# Designing a helical minibinder against a fungal β-glucuronidase domain

The surface covered by the binder was a patch of β-strands and adjoining loops on a β-glucuronidase C-terminal domain-containing protein from Sordariomycetes. The strands offered exposed backbone, small polar groups and several hydrophobic side chains, while the loops carried both positive and negative charge. A 66-residue minibinder lay across this patch with two helices.

Target sequence: MEFLKQDIDFAILQYQSWQPIDTDKTAKGTKAPYYGNIATASALGNLTAGSVSVASIPLSSDMEAAYAIYVEGHLKRLVAINMHGYNTTVDGAGVAPLENPEPRPHRAFSFLVGDDNSADVHAGVRRLMANGSDAITGITFDGWSYNYELDNGRPVKLSNVTTGESLESNKGVLSVLVPDSSAAILDI

Starting binder sequence: MKTRKELEEELDRAAKVLQATAQAAQLKKKEARRKGLDVDEYSKEAQKKHDDALDRFFEIRRELKQ

Folding the sequences together gives this model.
């Protein structure tokens, strides 16, 4: 094992840090943490089927995190988390839309998955998305919504969310563009 | 000959250029798709800069691994 071990609970907390700050005790519970848990479980896969290792990949920004997930010693997933805030509502309250929201920044995450002579690495992309970090509804993972108001809390596939995205490495580097206040899972 | 520390500093600078050019190229491609333009032609200059940065990055990395 050549990677730093990470506490799974710590990884879950990092996913949840992009959610809106709940300043009201009457908030409807844990919708954003629920989506964070879904994304985390999807990235880790079937923990009971074999050994799973998680390695944190150091980044230069406190607002960005990345992880490599190995199953039986093979790299299976990469995770990119863009925790930079992007609000679309007044005071970030999740209620009244901003009249003129700023364009959403997007940031590339680049992973070294080989050298410049390596065969291309293919990855499928699944995204944890919302309109912004202040969203309290409309959060999806890979196009699925678990919003309570939709089908009694059962997951609903939203047709207006792009899915099925894929990437190829370029000379051993796999890069993914991640909007602020969102996350991506690269399935290898 | 450069020291290991000098090569490591050079690699760090090359990695930053690689990352900046990767982001620029991907943003150009995203813009081309949004506008319905030819992605390869619209992103050609940005892609070349990224490819040059990749070549430089791995050149230094190989030197470090001697």

Binder helix 1 ran over the strands, meeting target residues His106 to Ser110 and Val173 to Leu177. Helix 2 reached target Leu112 and Val173, along with the loops bearing Asp115, Asp116, Asn170 and Lys171.

All structures and binding outcomes here were computed, with nothing measured at the bench. Each variant was built on the baseline, meaning the best design up to that point, and was compared with it. Mutations always refer to binder residues.

## 1. Arg62→Tyr

Arg62, on helix 2, formed a salt bridge with target Asp116. Placed in the baseline, Arg62→Tyr shifted predicted binding unfavorably and was not kept.

The variant could not be placed reliably on the target. Tyrosine can donate a hydrogen bond but has no positive charge, so losing the attraction to the acidic loop was a likely cause.

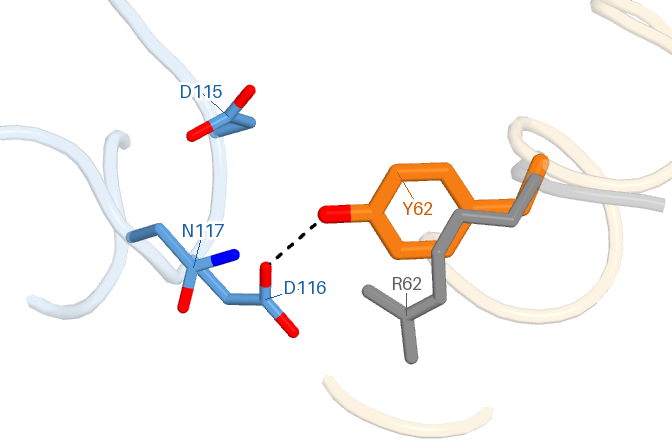
Arg62→Tyr near target Asp115, Asp116 and Asn117, with the old side chain in gray, the new one in orange and target residues in blue. Throughout, dashed lines are the polar contacts of just the one model drawn; the text follows the consensus of the predictions, so the two can differ.

## 2. Phe58→Leu

Phe58, a turn earlier on helix 2, rested against target Leu112, Asp115 and Asp116. Variant Phe58→Leu behaved as a compromised binder in the prediction, and the baseline stood.

No dependable binding arrangement emerged. Leucine is hydrophobic too, but it is smaller and lacks a flat face, which suggested that spanning from Leu112 to the loop took more than hydrophobicity alone.

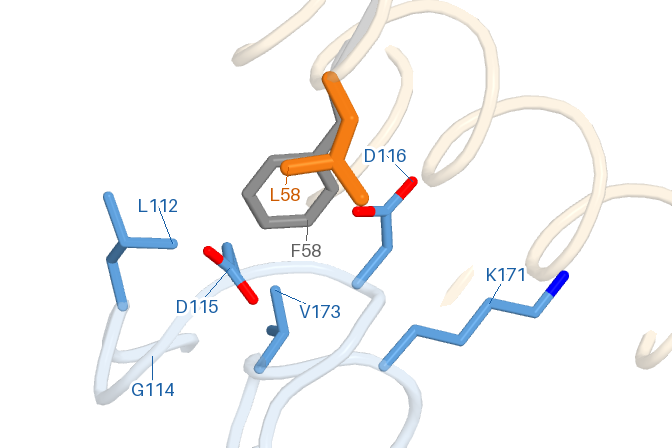
Phe58→Leu laid onto the baseline pose, with target Leu112, Asp115, Asp116 and Val173.

## 3. Leu54→Tyr

Leu54, on helix 2, nestled against target Asn170, Lys171 and Val173. Leu54→Tyr was computed to be unfavorable for binding and was dropped.

Its position on the target was too uncertain to assign contacts. A long, rigid ring may have been too bulky for a site that accommodated a compact aliphatic side chain.

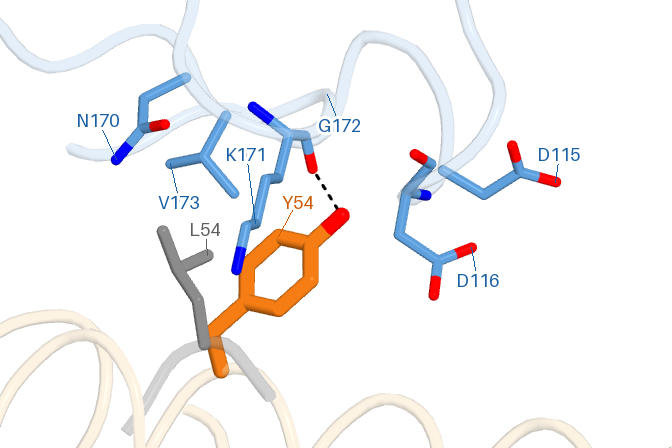
Leu54→Tyr beside target Asn170, Lys171, Gly172 and Val173.

## 4. Lys30→Ser

Lys30, on helix 1, lay against target His106 and Leu177. Lys30→Ser yielded a binder expected to grip the target about as firmly as the baseline, which remained unchanged.

Serine only grazed Leu177 and no longer reached His106. The lysine's packing therefore seemed to contribute little, a reminder that a contact can exist without carrying much weight.

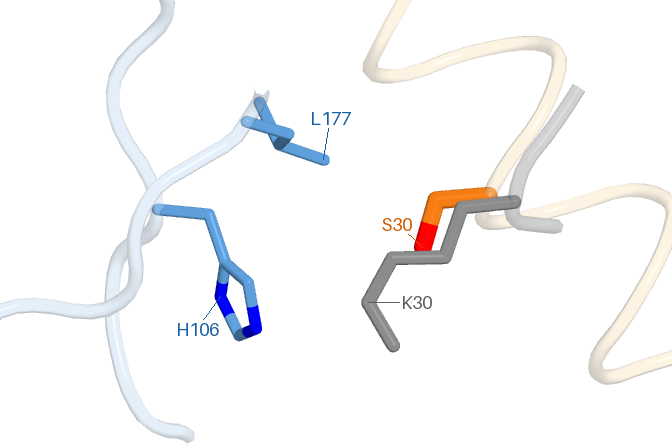
Lys30→Ser with target His106 and Leu177.

## 5. Arg62→Leu

This mutation put a hydrophobic side chain in place of the arginine paired with target Asp116. Arg62→Leu made predicted binding weaker, so arginine stayed.

The modelled complex was again unreliable. Aromatic and aliphatic replacements had now both fared poorly, and their shared lack of charge pointed to the salt bridge as the important feature.

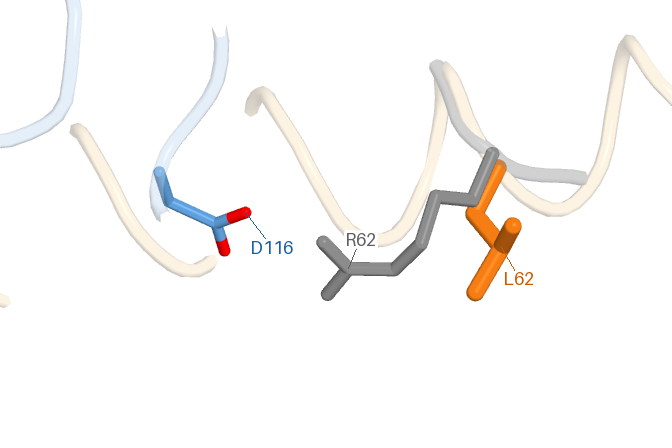
Arg62→Leu superimposed on the baseline pose, next to target Asp116.

## 6. Gln26→Phe

Gln26, on helix 1, lay against target Ser175 and Leu177 and hydrogen-bonded to their backbone. According to the prediction, Gln26→Phe probably impaired binding, and it was set aside.

No trustworthy pose was obtained. A glutamine amide can satisfy the exposed backbone groups of a strand, whereas a phenyl ring would likely cover them without offering a partner.

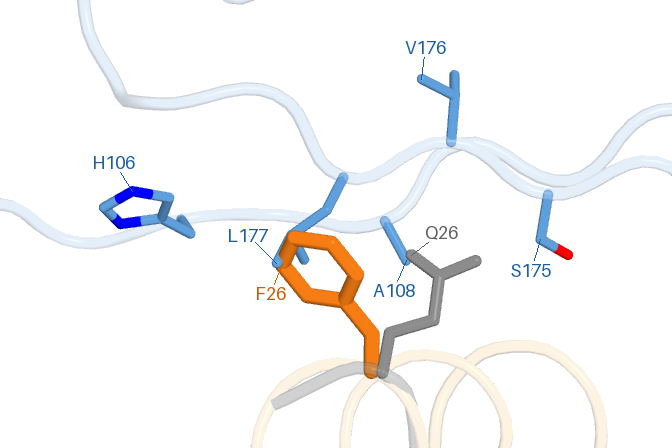
Gln26→Phe laid onto the baseline pose, with target Ser175, Val176 and Leu177.

## 7. Gln19→Asn

Gln19, on helix 1, hydrogen-bonded to target Ser110 and to the backbone of Ala108. Gln19→Asn produced a large favorable shift in predicted binding and became the new baseline.

Asn19 kept those bonds, added hydrogen bonding to the Ser110 backbone and settled against both residues. Elsewhere, binder Lys30 lost contact with target Leu177. Asparagine carries the same amide on a chain one carbon shorter, which plausibly matched the distance to the strand better and left less flexibility to lose on binding.

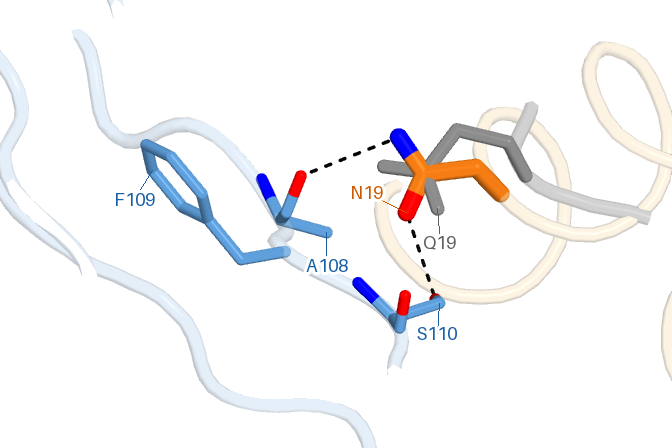
Gln19→Asn against target Ala108, Phe109 and Ser110.

## 8. Ala22→Asp + Phe58→Tyr

Ala22, on helix 1, just brushed target Ser110 and Ser175. In the new baseline, Phe58 touched target Val173 as well as Leu112, Asp115 and Asp116. Variant Ala22→Asp + Phe58→Tyr behaved as a severely compromised binder in the prediction and was discarded.

Asp22 hydrogen-bonded to both serines. Tyr58 stayed against the aspartates and bonded to the Lys171 backbone, but left Leu112 and Val173. The whole binder shifted, separating Leu18 from target Val173 and costing Asn19 its packing with Ala108 and its bond to the Ser110 backbone. The new polar contacts apparently did not repay these losses, though neither mutation could be blamed individually.

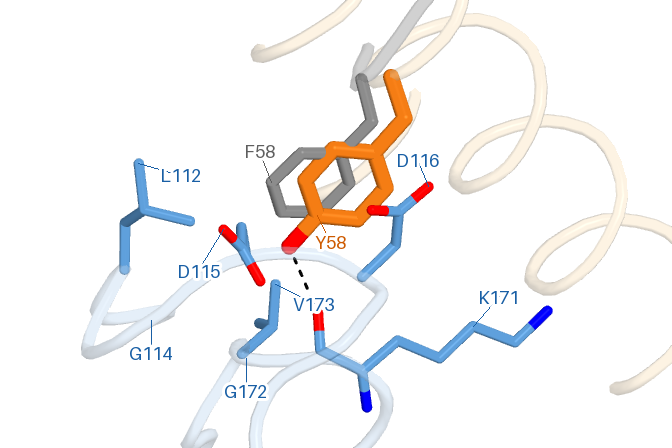
Phe58→Tyr among target Leu112, Asp115, Asp116, Lys171 and Val173.

## 9. Gln26→Val

In this baseline, Gln26 bonded to the backbone of target Ser175 and lay against Ser175 and Leu177. Gln26→Val was predicted to be strongly unfavorable for binding and went no further.

The binder found no convincing placement. Since a small hydrophobic residue had fared poorly as well as a large one, the missing amide was a better explanation than size.

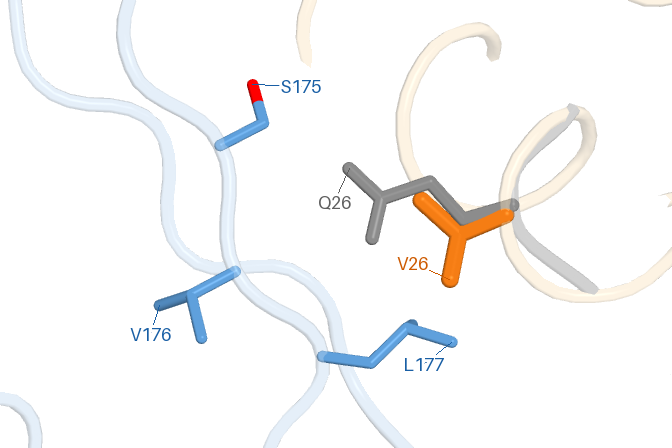
Gln26→Val superimposed on the baseline pose, beside target Ser175, Val176 and Leu177.

## 10. Phe58→Lys

Here a positive side chain replaced the ring lying against target Leu112, Asp115, Asp116 and Val173. Phe58→Lys yielded a binder expected to grip the target far less firmly than the baseline, so Phe58 was retained.

The prediction gave no secure pose. Although the nearby aspartates might attract a lysine, its thin, flexible chain probably could not replace the ring's broad packing surface.

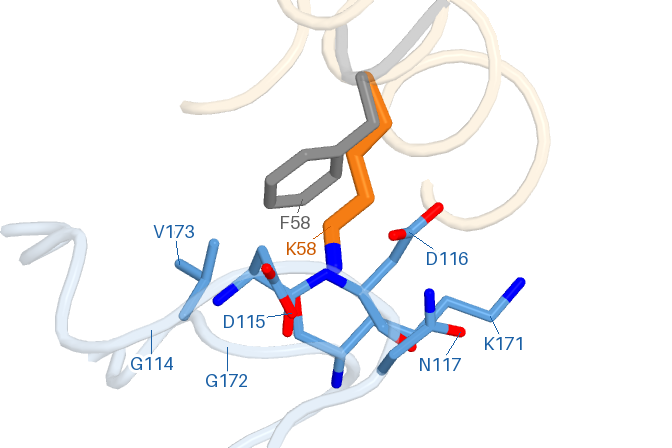
Phe58→Lys laid onto the baseline pose, near target Asp115, Asp116, Lys171 and Val173.

## 11. Phe58→Asp

The same ring, between the target's hydrophobic residues and its acidic loop, was exchanged for a short, negative side chain. Phe58→Asp made computed binding much weaker and was rejected.

Again the binder could not be positioned with confidence. Repulsion from target Asp115 and Asp116 may have contributed, but both charges had been costly here, making loss of the ring the likelier common cause.

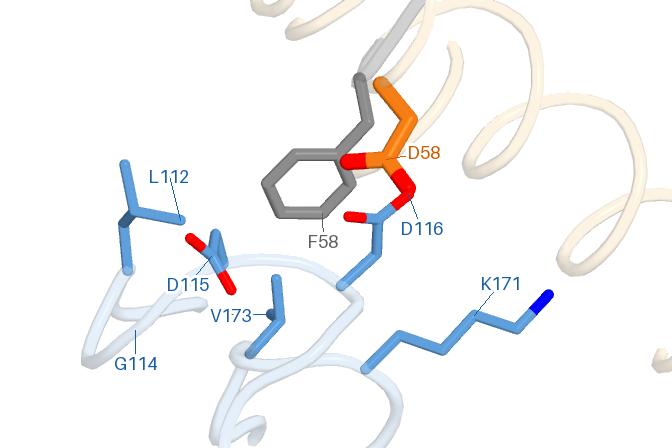
Phe58→Asp superimposed on the baseline pose, with target Leu112, Asp115, Asp116 and Val173.

## 12. Leu18→Ile + Lys30→Arg

On helix 1, Leu18 rested on target Val173 and Lys30 on target His106. Judged by the prediction, Leu18→Ile + Lys30→Arg probably improved binding, and both mutations entered the baseline.

Arg30 lay against His106 and also hydrogen-bonded to it. Ile18 made only glancing contact with Val173, and binder Phe58 lost touch with that residue. The arginine's guanidinium group may have supplied a bond that neither lysine nor serine had made, but the mutations came together and the credit could not be divided.

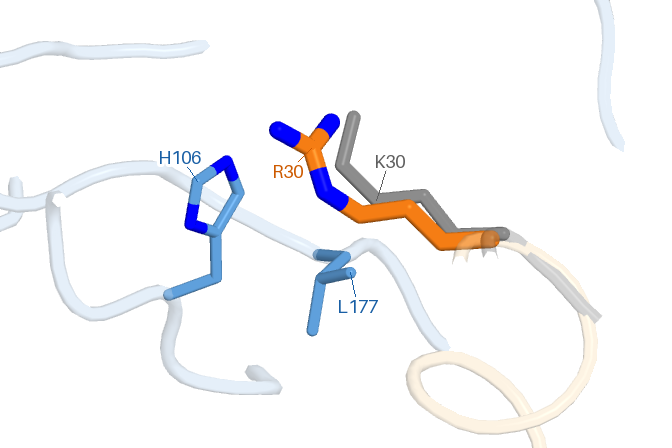
Lys30→Arg beside target His106 and Leu177.

## 13. Asn19→Thr + Phe58→Asn

Asn19 lay against target Ala108 and Ser110, bonding to their backbone and to the serine side chain. Phe58 covered target Leu112, Asp115 and Asp116. Together, Asn19→Thr + Phe58→Asn shifted predicted binding unfavorably, leaving the baseline in place.

Thr19 still touched Ala108 and bonded to Ser110, but the backbone bonds were gone. Asn58 kept contact with Asp116 and bonded to the Lys171 backbone, while giving up Leu112 and Asp115. Binder Arg61 gained contact with target Leu112 and a bond to the Gly114 backbone. These additions evidently fell short, and either mutation could have caused the decline.

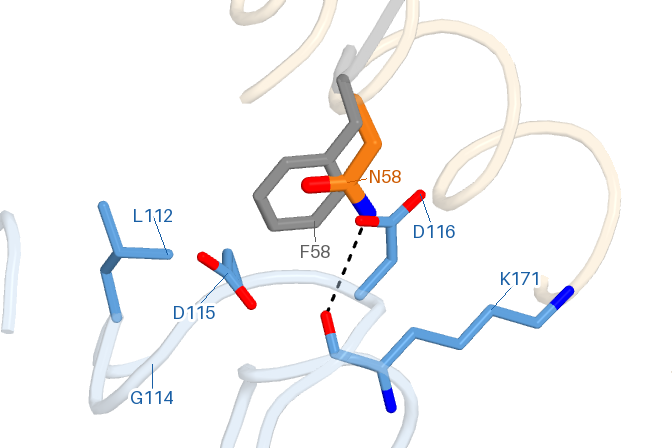
Phe58→Asn with target Leu112, Gly114, Asp115, Asp116 and Lys171.

## 14. Ala22→Lys + Gln23→Ala

Ala22 lightly touched target Ala108, Ser110 and Ser175. Its neighbor Gln23 lay along target Arg107 and Ala108 and hydrogen-bonded to the Ala108 backbone. Variant Ala22→Lys + Gln23→Ala was modelled as a greatly compromised binder and was not carried forward.

Lys22 pressed against Ala108 and Ser175, while Ala23 merely skimmed Leu177. Binder Asn19 lost its backbone bonds and its packing with Ser110, although binder Phe58 and Arg61 gained contact with target Val173 and Leu112, respectively. Crowding by lysine, removal of the glutamine amide, or both may have loosened helix 1 from the strand.

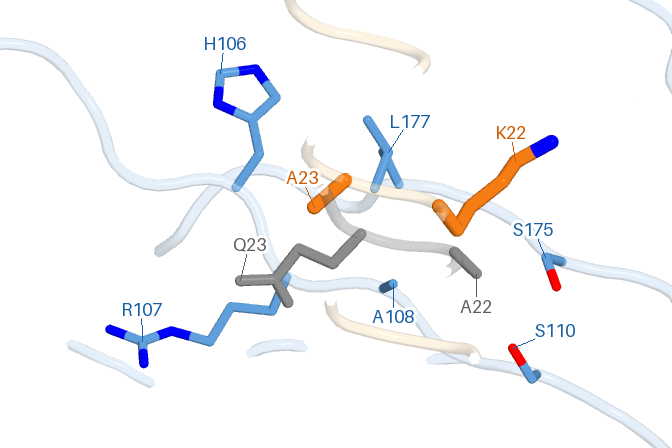
Ala22→Lys and Gln23→Ala, with target Arg107, Ala108, Ser110, Ser175 and Leu177.

## 15. Leu54→Ile

Leu54 still sat against target Asn170, Lys171 and Val173. Leu54→Ile was computed to be favorable for binding and was adopted into the baseline.

Ile54 touched the same residues, so its own contacts did not explain the gain. Elsewhere, binder Ile18 settled onto target Val173, and binder Asp51 gained a backbone hydrogen bond with target Lys171. Branching closer to the backbone may have seated the helices better without adding the bulk of tyrosine.

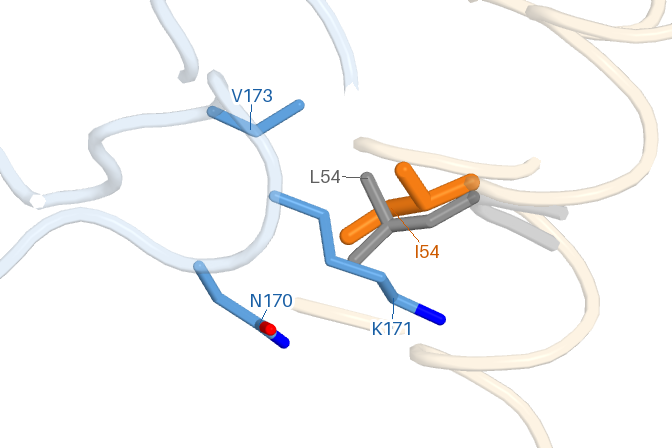
Leu54→Ile against target Asn170, Lys171 and Val173.

## 16. Ala22→Gly

The methyl group of Ala22 made only faint contact with target Ala108, Ser110 and Ser175. Ala22→Gly yielded a binder predicted to grip the target far less firmly than the baseline, and alanine was kept.

Gly22 had no persistent target contact, and the backbone bond between binder Asp51 and target Lys171 disappeared. These changes seemed small for so large an effect. Glycine tends to destabilize helices, and the methyl may also have filled a tight space, which would fit the poor results of the paired variants with larger residues here.

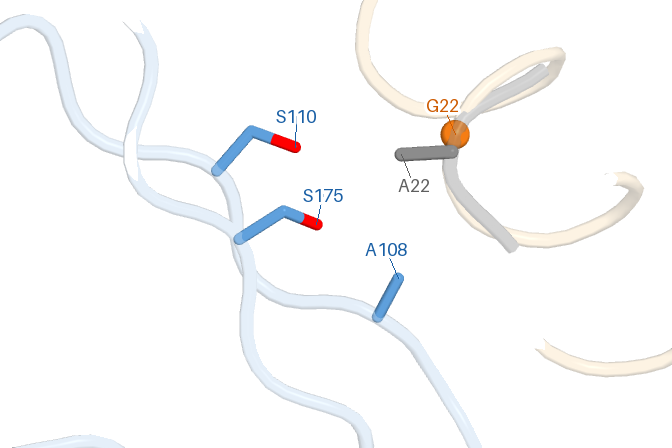
Ala22→Gly facing target Ala108, Ser110 and Ser175.

## The resulting design

The best design was variant 15, carrying Leu18→Ile + Gln19→Asn + Lys30→Arg + Leu54→Ile. Its interface was modelled with confidence, and its predicted binding was far better than that of the starting design.

Final binder sequence: MKTRKELEEELDRAAKVINATAQAAQLKKREARRKGLDVDEYSKEAQKKHDDAIDRFFEIRRELKQ

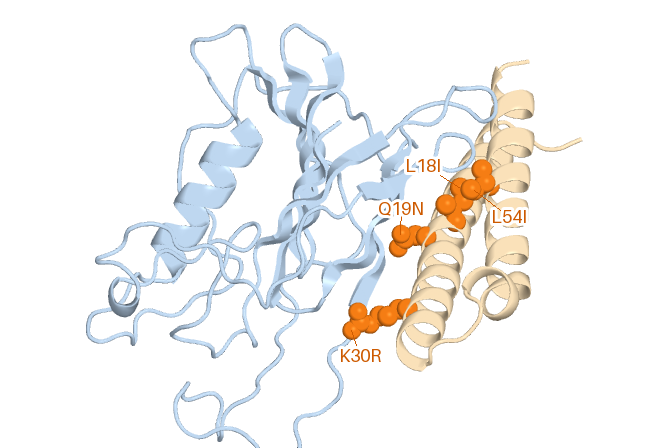
The whole final complex, with the target in pale blue, the binder in pale orange and side chains that differ from the start as orange spheres.

## What this target wanted from a binder

Along the strands, the predictions favored amides on helix 1 that bonded to exposed target backbone: Asn19 at Ala108 and Ser110, and Gln26 at Ser175 and Leu177. Gln23 bonded similarly to Ala108, although it was never changed alone. Among these amides, alanine was the preferred residue at position 22. Position 30 tolerated serine, while Arg30 at target His106 and Ile18 at target Val173 were favored as a pair.

On helix 2, the predictions favored a compact isoleucine at position 54 against target Asn170, Lys171 and Val173, phenylalanine at 58 spanning Leu112 and the acidic loop, and arginine at 62 opposite Asp116. Binder Leu27, Asp51, Asp55 and Phe57 also made contacts but went untested.

The predictions argued against glycine at 22, hydrophobic replacements at 26, tyrosine at 54, smaller or charged residues at 58, and loss of the positive charge at 62. The changes they favored were all conservative, keeping a side chain's chemistry while adjusting its reach or shape.